The target is a LuxR C-terminal-related transcriptional regulator from Actinomycetes.

Target sequence: MRDRLAAADAIAPLSDRQREVLAALGHGASNHDIARQLHLTEGTVKQYVSGLMRDLGVTNRVRAALLAYQAGLTDIAHDNRDI

Starting antibody Fv, numbered sequentially along each chain: VH: QVQLQESGAELVRPGASVKLSCKASGYTLNIYSMNWVKQRPGQGLEWIGNIYLGSGKANYNQKFKDKATLTVDKSSNTAYIQLSSPTSEDSAVYYCTRRGFTDAYWGQGTTLTVSA VL: DIQLTQSPALMSASPGEKVTMTCSASSSVDGVYWYQQKPRSSPKPWIYLTSNLASGVPARFSGSGSGTSYSLTISSMEAEDAATYYCQQENRARYTFGGGTKLELK

Folding the sequences together gives this model.
Amino acid sequence: MRDRLAAADAIAPLSDRQREVLAALGHGASNHDIARQLHLTEGTVKQYVSGLMRDLGVTNRVRAALLAYQAGLTDIAHDNRDI
Amino acid sequence: QVQLQESGAELVRPGASVKLSCKASGYTLNIYSMNWVKQRPGQGLEWIGNIYLGSGKANYNQKFKDKATLTVDKSSNTAYIQLSSPTSEDSAVYYCTRRGFTDAYWGQGTTLTVSA
Amino acid sequence: DIQLTQSPALMSASPGEKVTMTCSASSSVDGVYWYQQKPRSSPKPWIYLTSNLASGVPARFSGSGSGTSYSLTISSMEAEDAATYYCQQENRARYTFGGGTKLELK
């Protein structure tokens, strides 16, 4: 069972840009994949990933991906044709 | 594809509370905030606030905190803005908009006219 | 909240002229977005994250800047470029729009 309420609170301070990156991490995307999807450099993606992990208080990428899943950022919505 | 459909134009008297809607289709509820933007005739864009359709959590521009209340109905993917005690200063076009890194979607705008 | 100040508020340009407008932030931001709006229409995404053109935007447009200072440039004015341009930023899930620059064809 997902603890969606606690995860939703944890991501509340993130910007929509940070949430987009976090959702991609939850789908298992590499920094290269994220950079390609969002038209960013890998260096810029690294900066976003580091920033959101700091803001979330998580120390590794696997924990960030789990939090994305728990928060529902990887849920398929009616319109999720872009994955 | 993402589509944002706003409610139709409204004509209200001062003081009569009004609620405008924005129905979303074709987008992921928990990633992106739904933003409300005010534009008076001949004036610029003002951010009122936003709301996440999944959690119902809202953020407000301080200027509008006593004027606007943002809510959602998750079952219909619809965001709402309620304007309390409208005056002529509230006559404007109200847009809903959702933005990501590389894209942005705007509703068609709802014209609100507040008249005596 | 972070304030965005656009300059000039109003400008004119003849076809072929280079156009530059600015967006200044009250404190450092990590990028701005630009929108084009024509009368009786919703704003259109134009430039995302400072310098990247939105889909369908002509190559004569460019954006640049960092920190508190950003600009939008049109290398050679075309009649269809007459519009109002808004900059926008997001910081901690809060958004701000600039006051707009109205660009008219001379």

All structures and binding effects described here are computed predictions, and none is a laboratory measurement.

Is heavy-chain Y27R predicted to be an upgrade over the starting design? No, it's a downgrade. Tyr27, in CDR-H1, only grazes the target's Ala77 and Asp79. Arginine rests against Asp79 but forms no salt bridge with it. Elsewhere, heavy-chain Ile31 loses its packing on target Arg19, and backbone hydrogen bonds disappear between heavy-chain Ser33 and target Asp16 and between light-chain Glu90 and target Arg17. These losses probably outweigh the small gain at the edge, and the starting design remains the best so far.

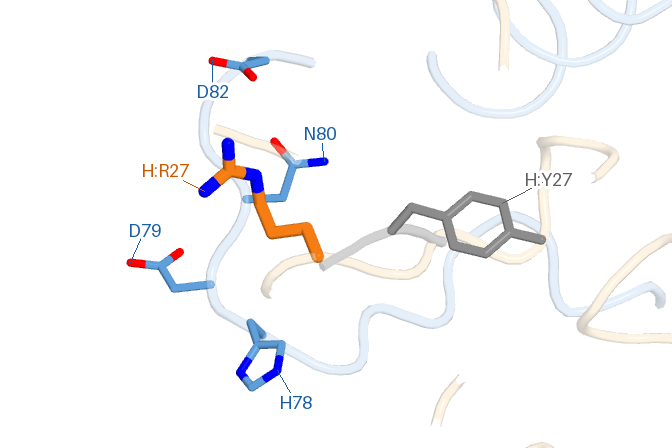
Heavy-chain Y27R near target His78, Asp79, Asn80 and Asp82, with the old side chain in gray, the new one in orange and target residues in blue. The close-ups each come from a single predicted structure, whose polar contacts are dashed; the description keeps to bonds found in a majority of the models.

Is heavy-chain Y32K likely to strengthen binding? No, it probably weakens it. Tyr32, also in CDR-H1, packs against the target's helical Glu20 and hydrogen-bonds to it. A lysine could in principle pair with that acid, but in the model it only brushes Glu20 and Asp16. The flexible side chain seems a poor substitute for a ring that holds its hydroxyl in place, so tyrosine stays.

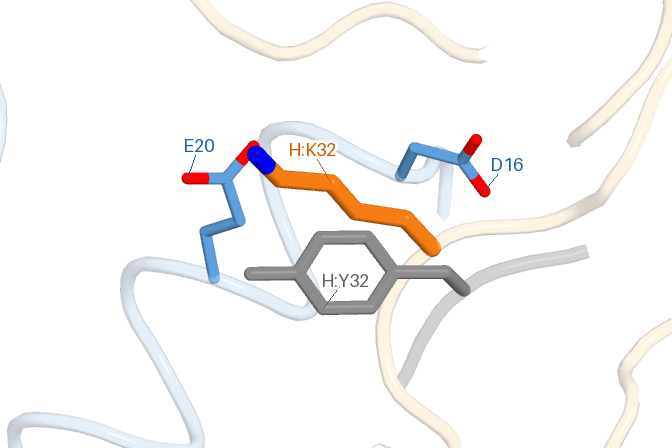
Heavy-chain Y32K with target Asp16 and Glu20.

What is the predicted binding outcome of heavy-chain Y32M? Impaired binding. Methionine packs against both Asp16 and Glu20 of the target, but it cannot reproduce tyrosine's hydrogen bond, and neighboring heavy-chain Ile31 loses its contact with Glu20. Lysine and methionine both give up that hydrogen bond, which suggests that filling the space is not enough here. Tyr32 is kept.

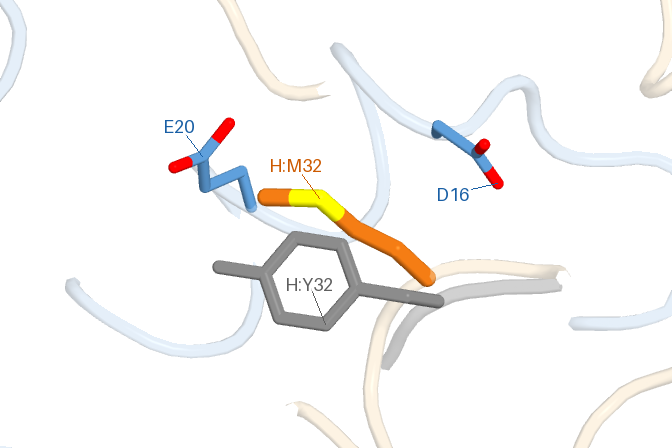
Heavy-chain Y32M beside target Asp16 and Glu20.

Is light-chain E90Q expected to help, hurt or be neutral? It hurts. Glu90, in CDR-L3, packs on target Ser15 and Asp16, hydrogen-bonds to the backbone of Asp16, and engages Arg17 through both a backbone hydrogen bond and a salt bridge. Glutamine removes the like-charge pairing with Asp16, but it is left with only a faint touch on Ser15.

Heavy-chain Phe101 also loses its contacts with target Arg17 and Glu20. New contacts appear, including a salt bridge from heavy-chain Arg99 to Glu20, yet they apparently do not make up for this wider loosening. The mutation is dropped.

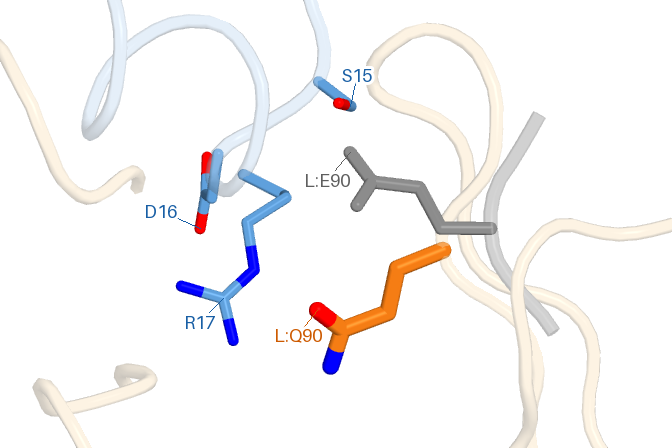
Light-chain E90Q with target Ser15, Asp16 and Arg17.

Does heavy-chain R99K look like an upgrade in predicted binding? No, it's a sideways move. Arg99, in CDR-H3, lies close to the target's Arg17, a potentially repulsive pairing. Lysine keeps the positive charge and makes no lasting contact with the target. Relieving that close approach seems to be worth little, and Arg99 stays.

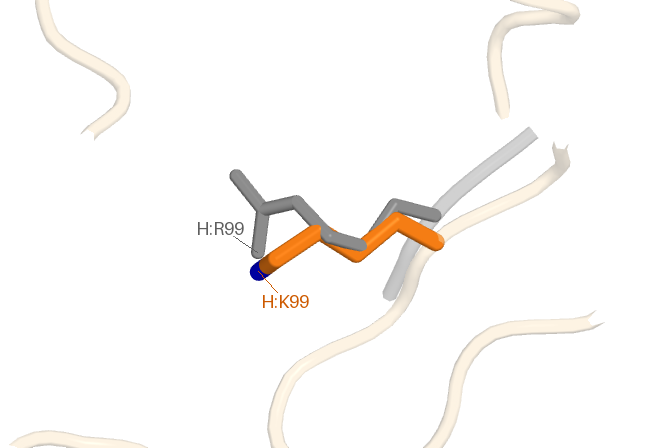
Heavy-chain R99K, with no target residue close enough to be drawn.

Is heavy-chain I31W likely to strengthen binding? No, it probably weakens it greatly. Ile31, in CDR-H1, lies against the target helix at Arg19, Glu20 and Ala23. The model cannot place tryptophan with confidence, so its contacts are unknown. One plausible reading is that the large, rigid indole does not fit where a compact branched side chain sits comfortably. Isoleucine is retained.

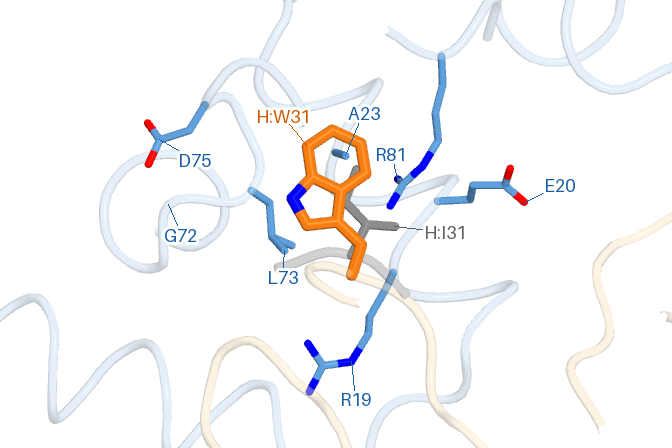
Heavy-chain I31W among target Arg19, Glu20, Ala23, Gly72 and Leu73.

How does predicted binding respond to heavy-chain T28S? It is essentially unchanged. Thr28, in CDR-H1, skims Ala77 and Asn80 in the loop near the target's C-terminus. Serine skims only Ala77, while heavy-chain Asn30 picks up packing on target Gly72. Neither small hydroxyl side chain takes hold of the loop, which may be why losing a methyl group matters so little. The starting design is still the best so far.

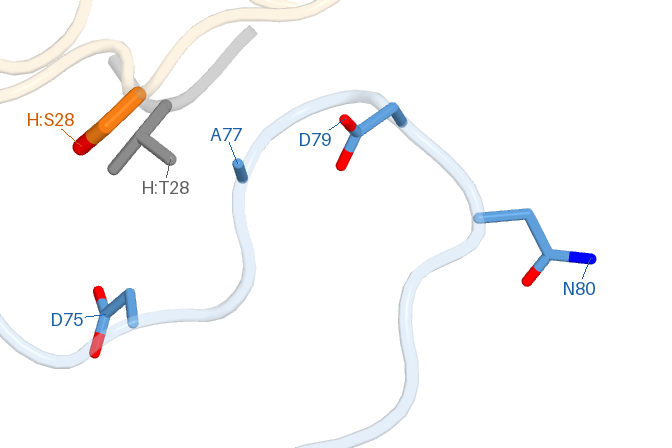
Heavy-chain T28S near target Asp75, Ala77, Asp79 and Asn80.

Does the model rate heavy-chain F101M as helpful, harmful or neutral? Helpful. Phe101, in CDR-H3, packs into a patch formed by target Arg17, Glu20, Val21, Leu38, Leu40 and Tyr48, and its backbone hydrogen-bonds to Glu20. Methionine keeps that bond and the packing on Arg17, Leu38, Leu40 and Tyr48, but no longer packs on Glu20 or Val21.

Added contacts therefore cannot explain the gain. A flexible nonpolar side chain may simply settle into this largely hydrophobic patch more easily than a rigid ring. This variant becomes the best design so far.

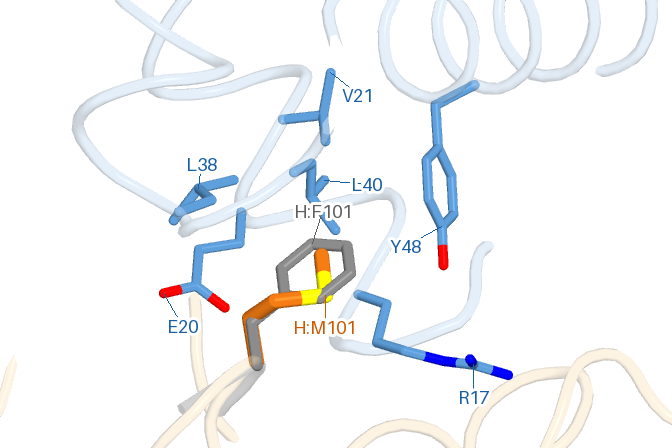
Heavy-chain F101M with target Arg17, Glu20, Val21, Leu38, Leu40 and Tyr48.

Is heavy-chain T28N a predicted upgrade over the best design so far? Yes, it's an upgrade. In the design carrying Met101, Thr28 makes only glancing contact with target Asp75. Asparagine hydrogen-bonds to the target backbone at Gly72, Leu73 and Asp75, and packs on Leu73. Its amide can both donate and accept hydrogen bonds, and it reaches farther than threonine or serine, which probably suits this exposed stretch of backbone.

Nearby heavy-chain residues join in: framework Ser25 packs on target Asn80, Gly26 forms a backbone-to-backbone hydrogen bond with His78, and Asn30 packs on Gly72. T28N is carried forward alongside F101M.

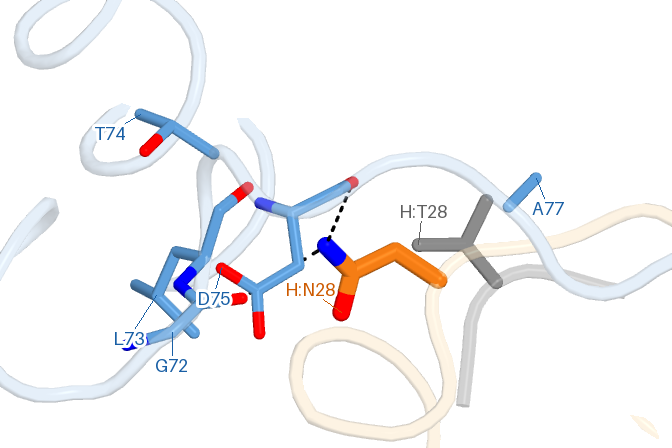
Heavy-chain T28N with target Gly72, Leu73, Thr74, Asp75 and Ala77.

Is heavy-chain K57V likely to strengthen binding? No, it is probably neutral. In the best design so far, Lys57 of CDR-H2 packs on the target's helical Ala8 and Asp9 and forms a salt bridge with Asp9. The shorter, uncharged valine has no steady contact with the target. The lost salt bridge seems to contribute little, as is common when charges remain exposed to water. With nothing gained, Lys57 stays.

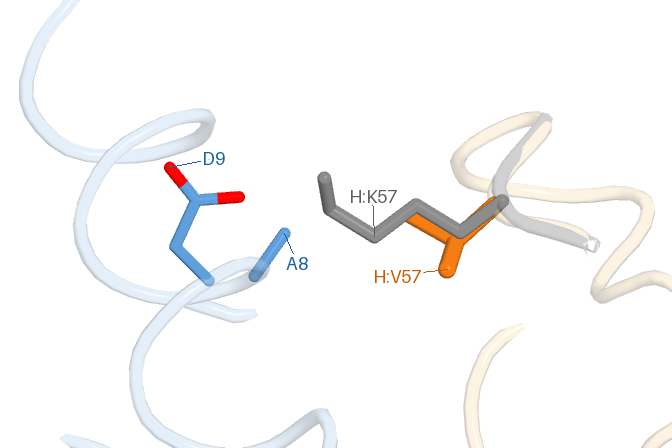
Heavy-chain K57V near target Ala8 and Asp9.

What binding outcome is computed for light-chain D30E? Little or no change. Asp30, in CDR-L1, forms a salt bridge with target Arg17, and glutamate does the same. Heavy-chain Ser25 loses its packing on target Asn80, with no evident cost. The pairing with Arg17 appears to tolerate either length of acidic side chain, and aspartate is kept.

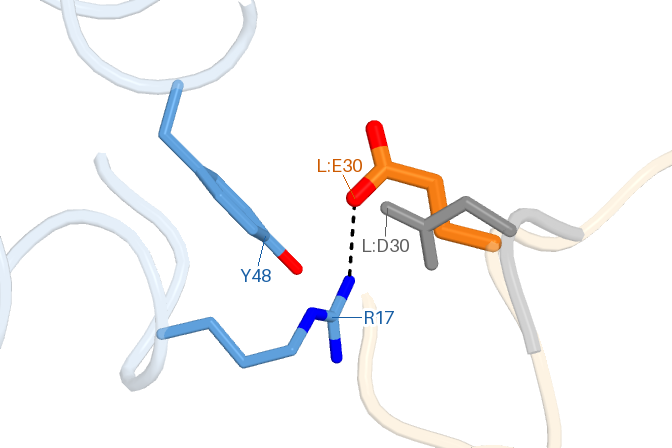
Light-chain D30E with target Arg17 and Tyr48.

Should heavy-chain L29F help, hurt or be neutral, according to the prediction? It should help. Leu29, in CDR-H1, packs on His78 in the target's C-terminal loop, and phenylalanine packs on the same residue. The contacts alone do not explain the improvement. An aromatic ring may offer a better surface to the histidine, or it may steady CDR-H1 itself. L29F joins T28N and F101M in the best design so far.

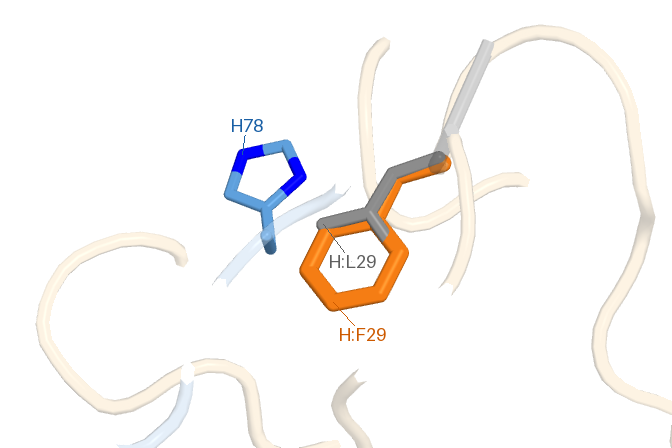
Heavy-chain L29F beside target His78.

Is heavy-chain M101K an upgrade in modelled binding? No, it's a downgrade. Of methionine's packing on target Arg17, Leu38, Leu40 and Tyr48, lysine keeps only the contact with Leu38, and the backbone hydrogen bond shifts from Glu20 to Arg17. Heavy-chain Arg99 gains packing on Arg17 and a salt bridge with Glu20, but light-chain Asp30 loses its salt bridge to Arg17 and heavy-chain Asn28 its packing on Leu73.

Lysine is long and flexible like methionine, so the likely problem is its positive charge, placed beside leucines and an arginine. Met101 stays.

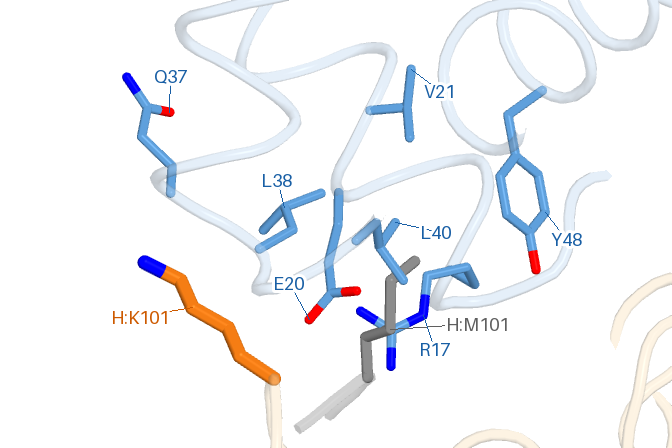
Heavy-chain M101K with target Arg17, Glu20, Leu38, Leu40 and Tyr48.

Is heavy-chain S33Y likely to strengthen binding? No, it probably weakens it. Ser33, in CDR-H1, hydrogen-bonds to target Asp16 through its side chain. Tyrosine holds Asp16 through its backbone instead, packs on Ala12 and Arg19, and hydrogen-bonds to the backbone of Ala12. Heavy-chain Ile31, Tyr32 and Tyr52 gain contacts too.

However, heavy-chain Gly26 loses its hydrogen bond to target His78, Asn28 its packing on Leu73, and Asn30 its backbone hydrogen bond to Arg19. The bulky ring may shift CDR-H1 enough to trade valuable contacts for less useful ones. Serine is retained.

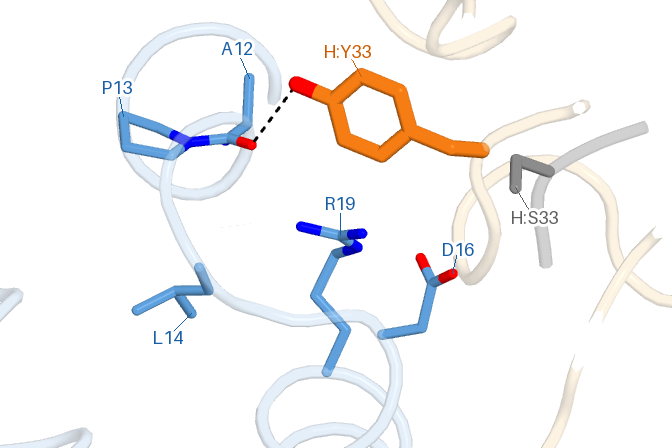
Heavy-chain S33Y with target Ala12, Pro13, Leu14, Asp16 and Arg19.

What is the expected binding outcome of heavy-chain N30E? Severely impaired binding. Asn30, in CDR-H1, packs on target Gly72 and hydrogen-bonds to its backbone, while its own backbone bonds to Arg19. Glutamate keeps that last bond, adds a salt bridge with Arg19 and packs on Leu73, but it lets go of Gly72. Heavy-chain Asn28 also loses its packing on Leu73, and Tyr52 its hydrogen bond to Arg19.

A charged glutamate cannot donate a hydrogen bond to a backbone carbonyl as asparagine can, and it may crowd out its neighbors' contacts. The new salt bridge seems poor compensation, so Asn30 stays.

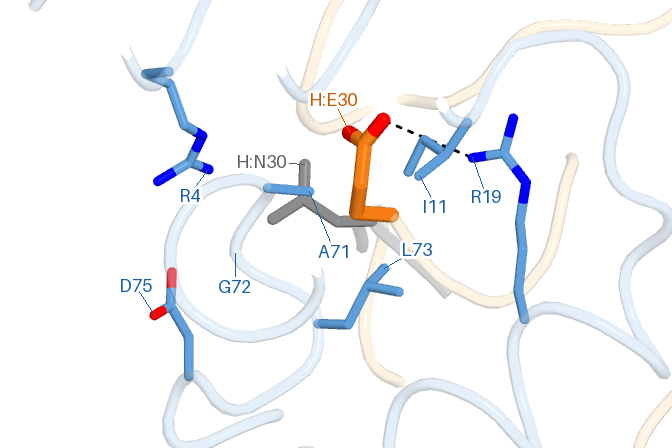
Heavy-chain N30E with target Arg19, Ala71, Gly72, Leu73 and Asp75.

Is light-chain Y33R predicted to help, hurt or be neutral? Neutral. In the best design so far, Tyr33 of CDR-L1 has only slight contact with target Arg17, and arginine brings a like charge close to it. The CDR-L3 contacts rearrange: light-chain Glu90 moves away from target Asp16 and packs on Arg17, while Tyr95 gains a hydrogen bond to the backbone of Asp16. These changes may roughly cancel, and tyrosine is kept.

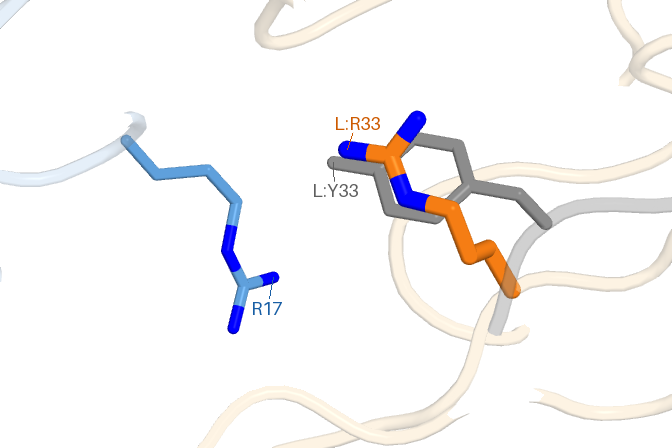
Light-chain Y33R near target Arg17.

Is light-chain E90Q a predicted upgrade when made on the design with heavy-chain T28N+L29F+F101M? No, it's a sideways move. Glutamine again gives up the salt bridge with target Arg17 and the contacts with Asp16, including the like-charge pairing. This time it keeps its packing on Ser15 and its backbone hydrogen bond to Arg17. Light-chain Tyr33 gains packing on Arg17, and heavy-chain Lys57 loses its packing on Ala8.

The same mutation was predicted to hurt the starting design, where the CDR-H3 contacts loosened as well. Here they hold, suggesting that the value of Glu90's charge depends on the surrounding interface. Glu90 stays.

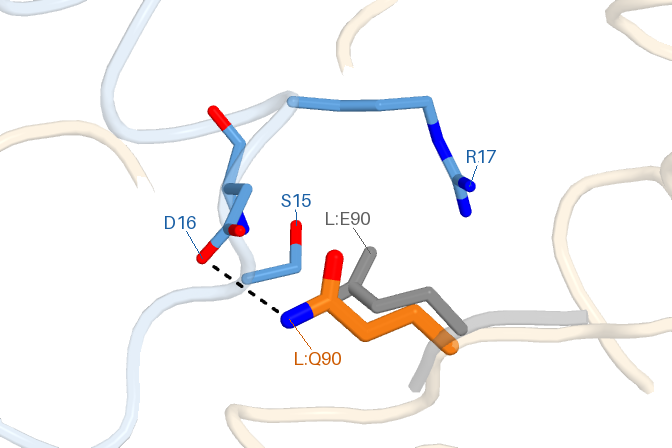
Light-chain E90Q in the design carrying heavy-chain T28N+L29F+F101M, with target Ser15, Asp16 and Arg17.

Which design comes out best overall? The one with heavy-chain T28N+L29F+F101M and an unchanged light chain. It is predicted to bind far better than the starting design, and its interface is modelled with confidence.

Final sequence: VH: QVQLQESGAELVRPGASVKLSCKASGYNFNIYSMNWVKQRPGQGLEWIGNIYLGSGKANYNQKFKDKATLTVDKSSNTAYIQLSSPTSEDSAVYYCTRRGMTDAYWGQGTTLTVSA VL: DIQLTQSPALMSASPGEKVTMTCSASSSVDGVYWYQQKPRSSPKPWIYLTSNLASGVPARFSGSGSGTSYSLTISSMEAEDAATYYCQQENRARYTFGGGTKLELK

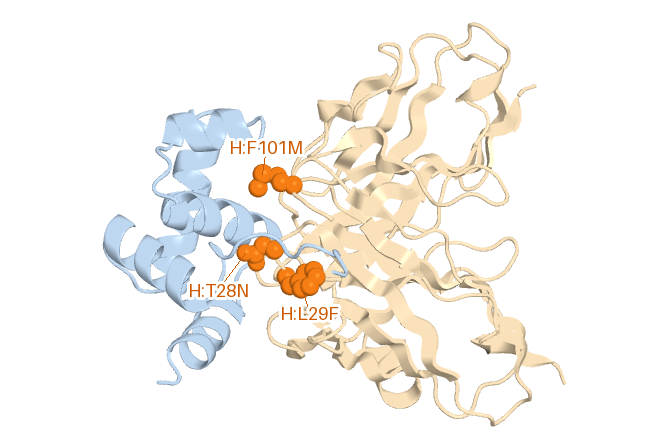
The whole final complex, with the target in pale blue, the binder in pale orange and the side chains that differ from the start as orange spheres.

What does this target want from a binder? The predictions favor a CDR-H1 that spans the target's Asp16 to Ala23 helix and the loop beginning at Gly72. Along that loop, they favor neutral amides at heavy-chain positions 28 and 30 to hydrogen-bond to the backbone, and phenylalanine at 29 against His78. Along the helix, they favor a compact hydrophobic residue at heavy-chain 31, tyrosine at 32 for Glu20, and a small hydroxyl at 33 for Asp16. In CDR-H3, position 101 does best with flexible, nonpolar methionine against target Leu38, Leu40 and Tyr48.

Heavy-chain Tyr52 and light-chain Tyr95 also hydrogen-bond to target Asp16, though neither was varied. Acids at light-chain 30 and 90 pair with target Arg17: either acid serves at 30, and glutamate is the safer choice at 90. Heavy-chain 57 and 99 and light-chain 33 tolerate the substitutions tried.

The predictions argue against bulky rings at heavy-chain 31 and 33, against giving up the hydrogen bond at 32, and against arginine at 27, glutamate at 30 or lysine at 101. Although the target offers many charged residues, none of the added charges improves predicted binding. The modelled gains come from backbone hydrogen bonding and, apparently, better-fitting nonpolar side chains.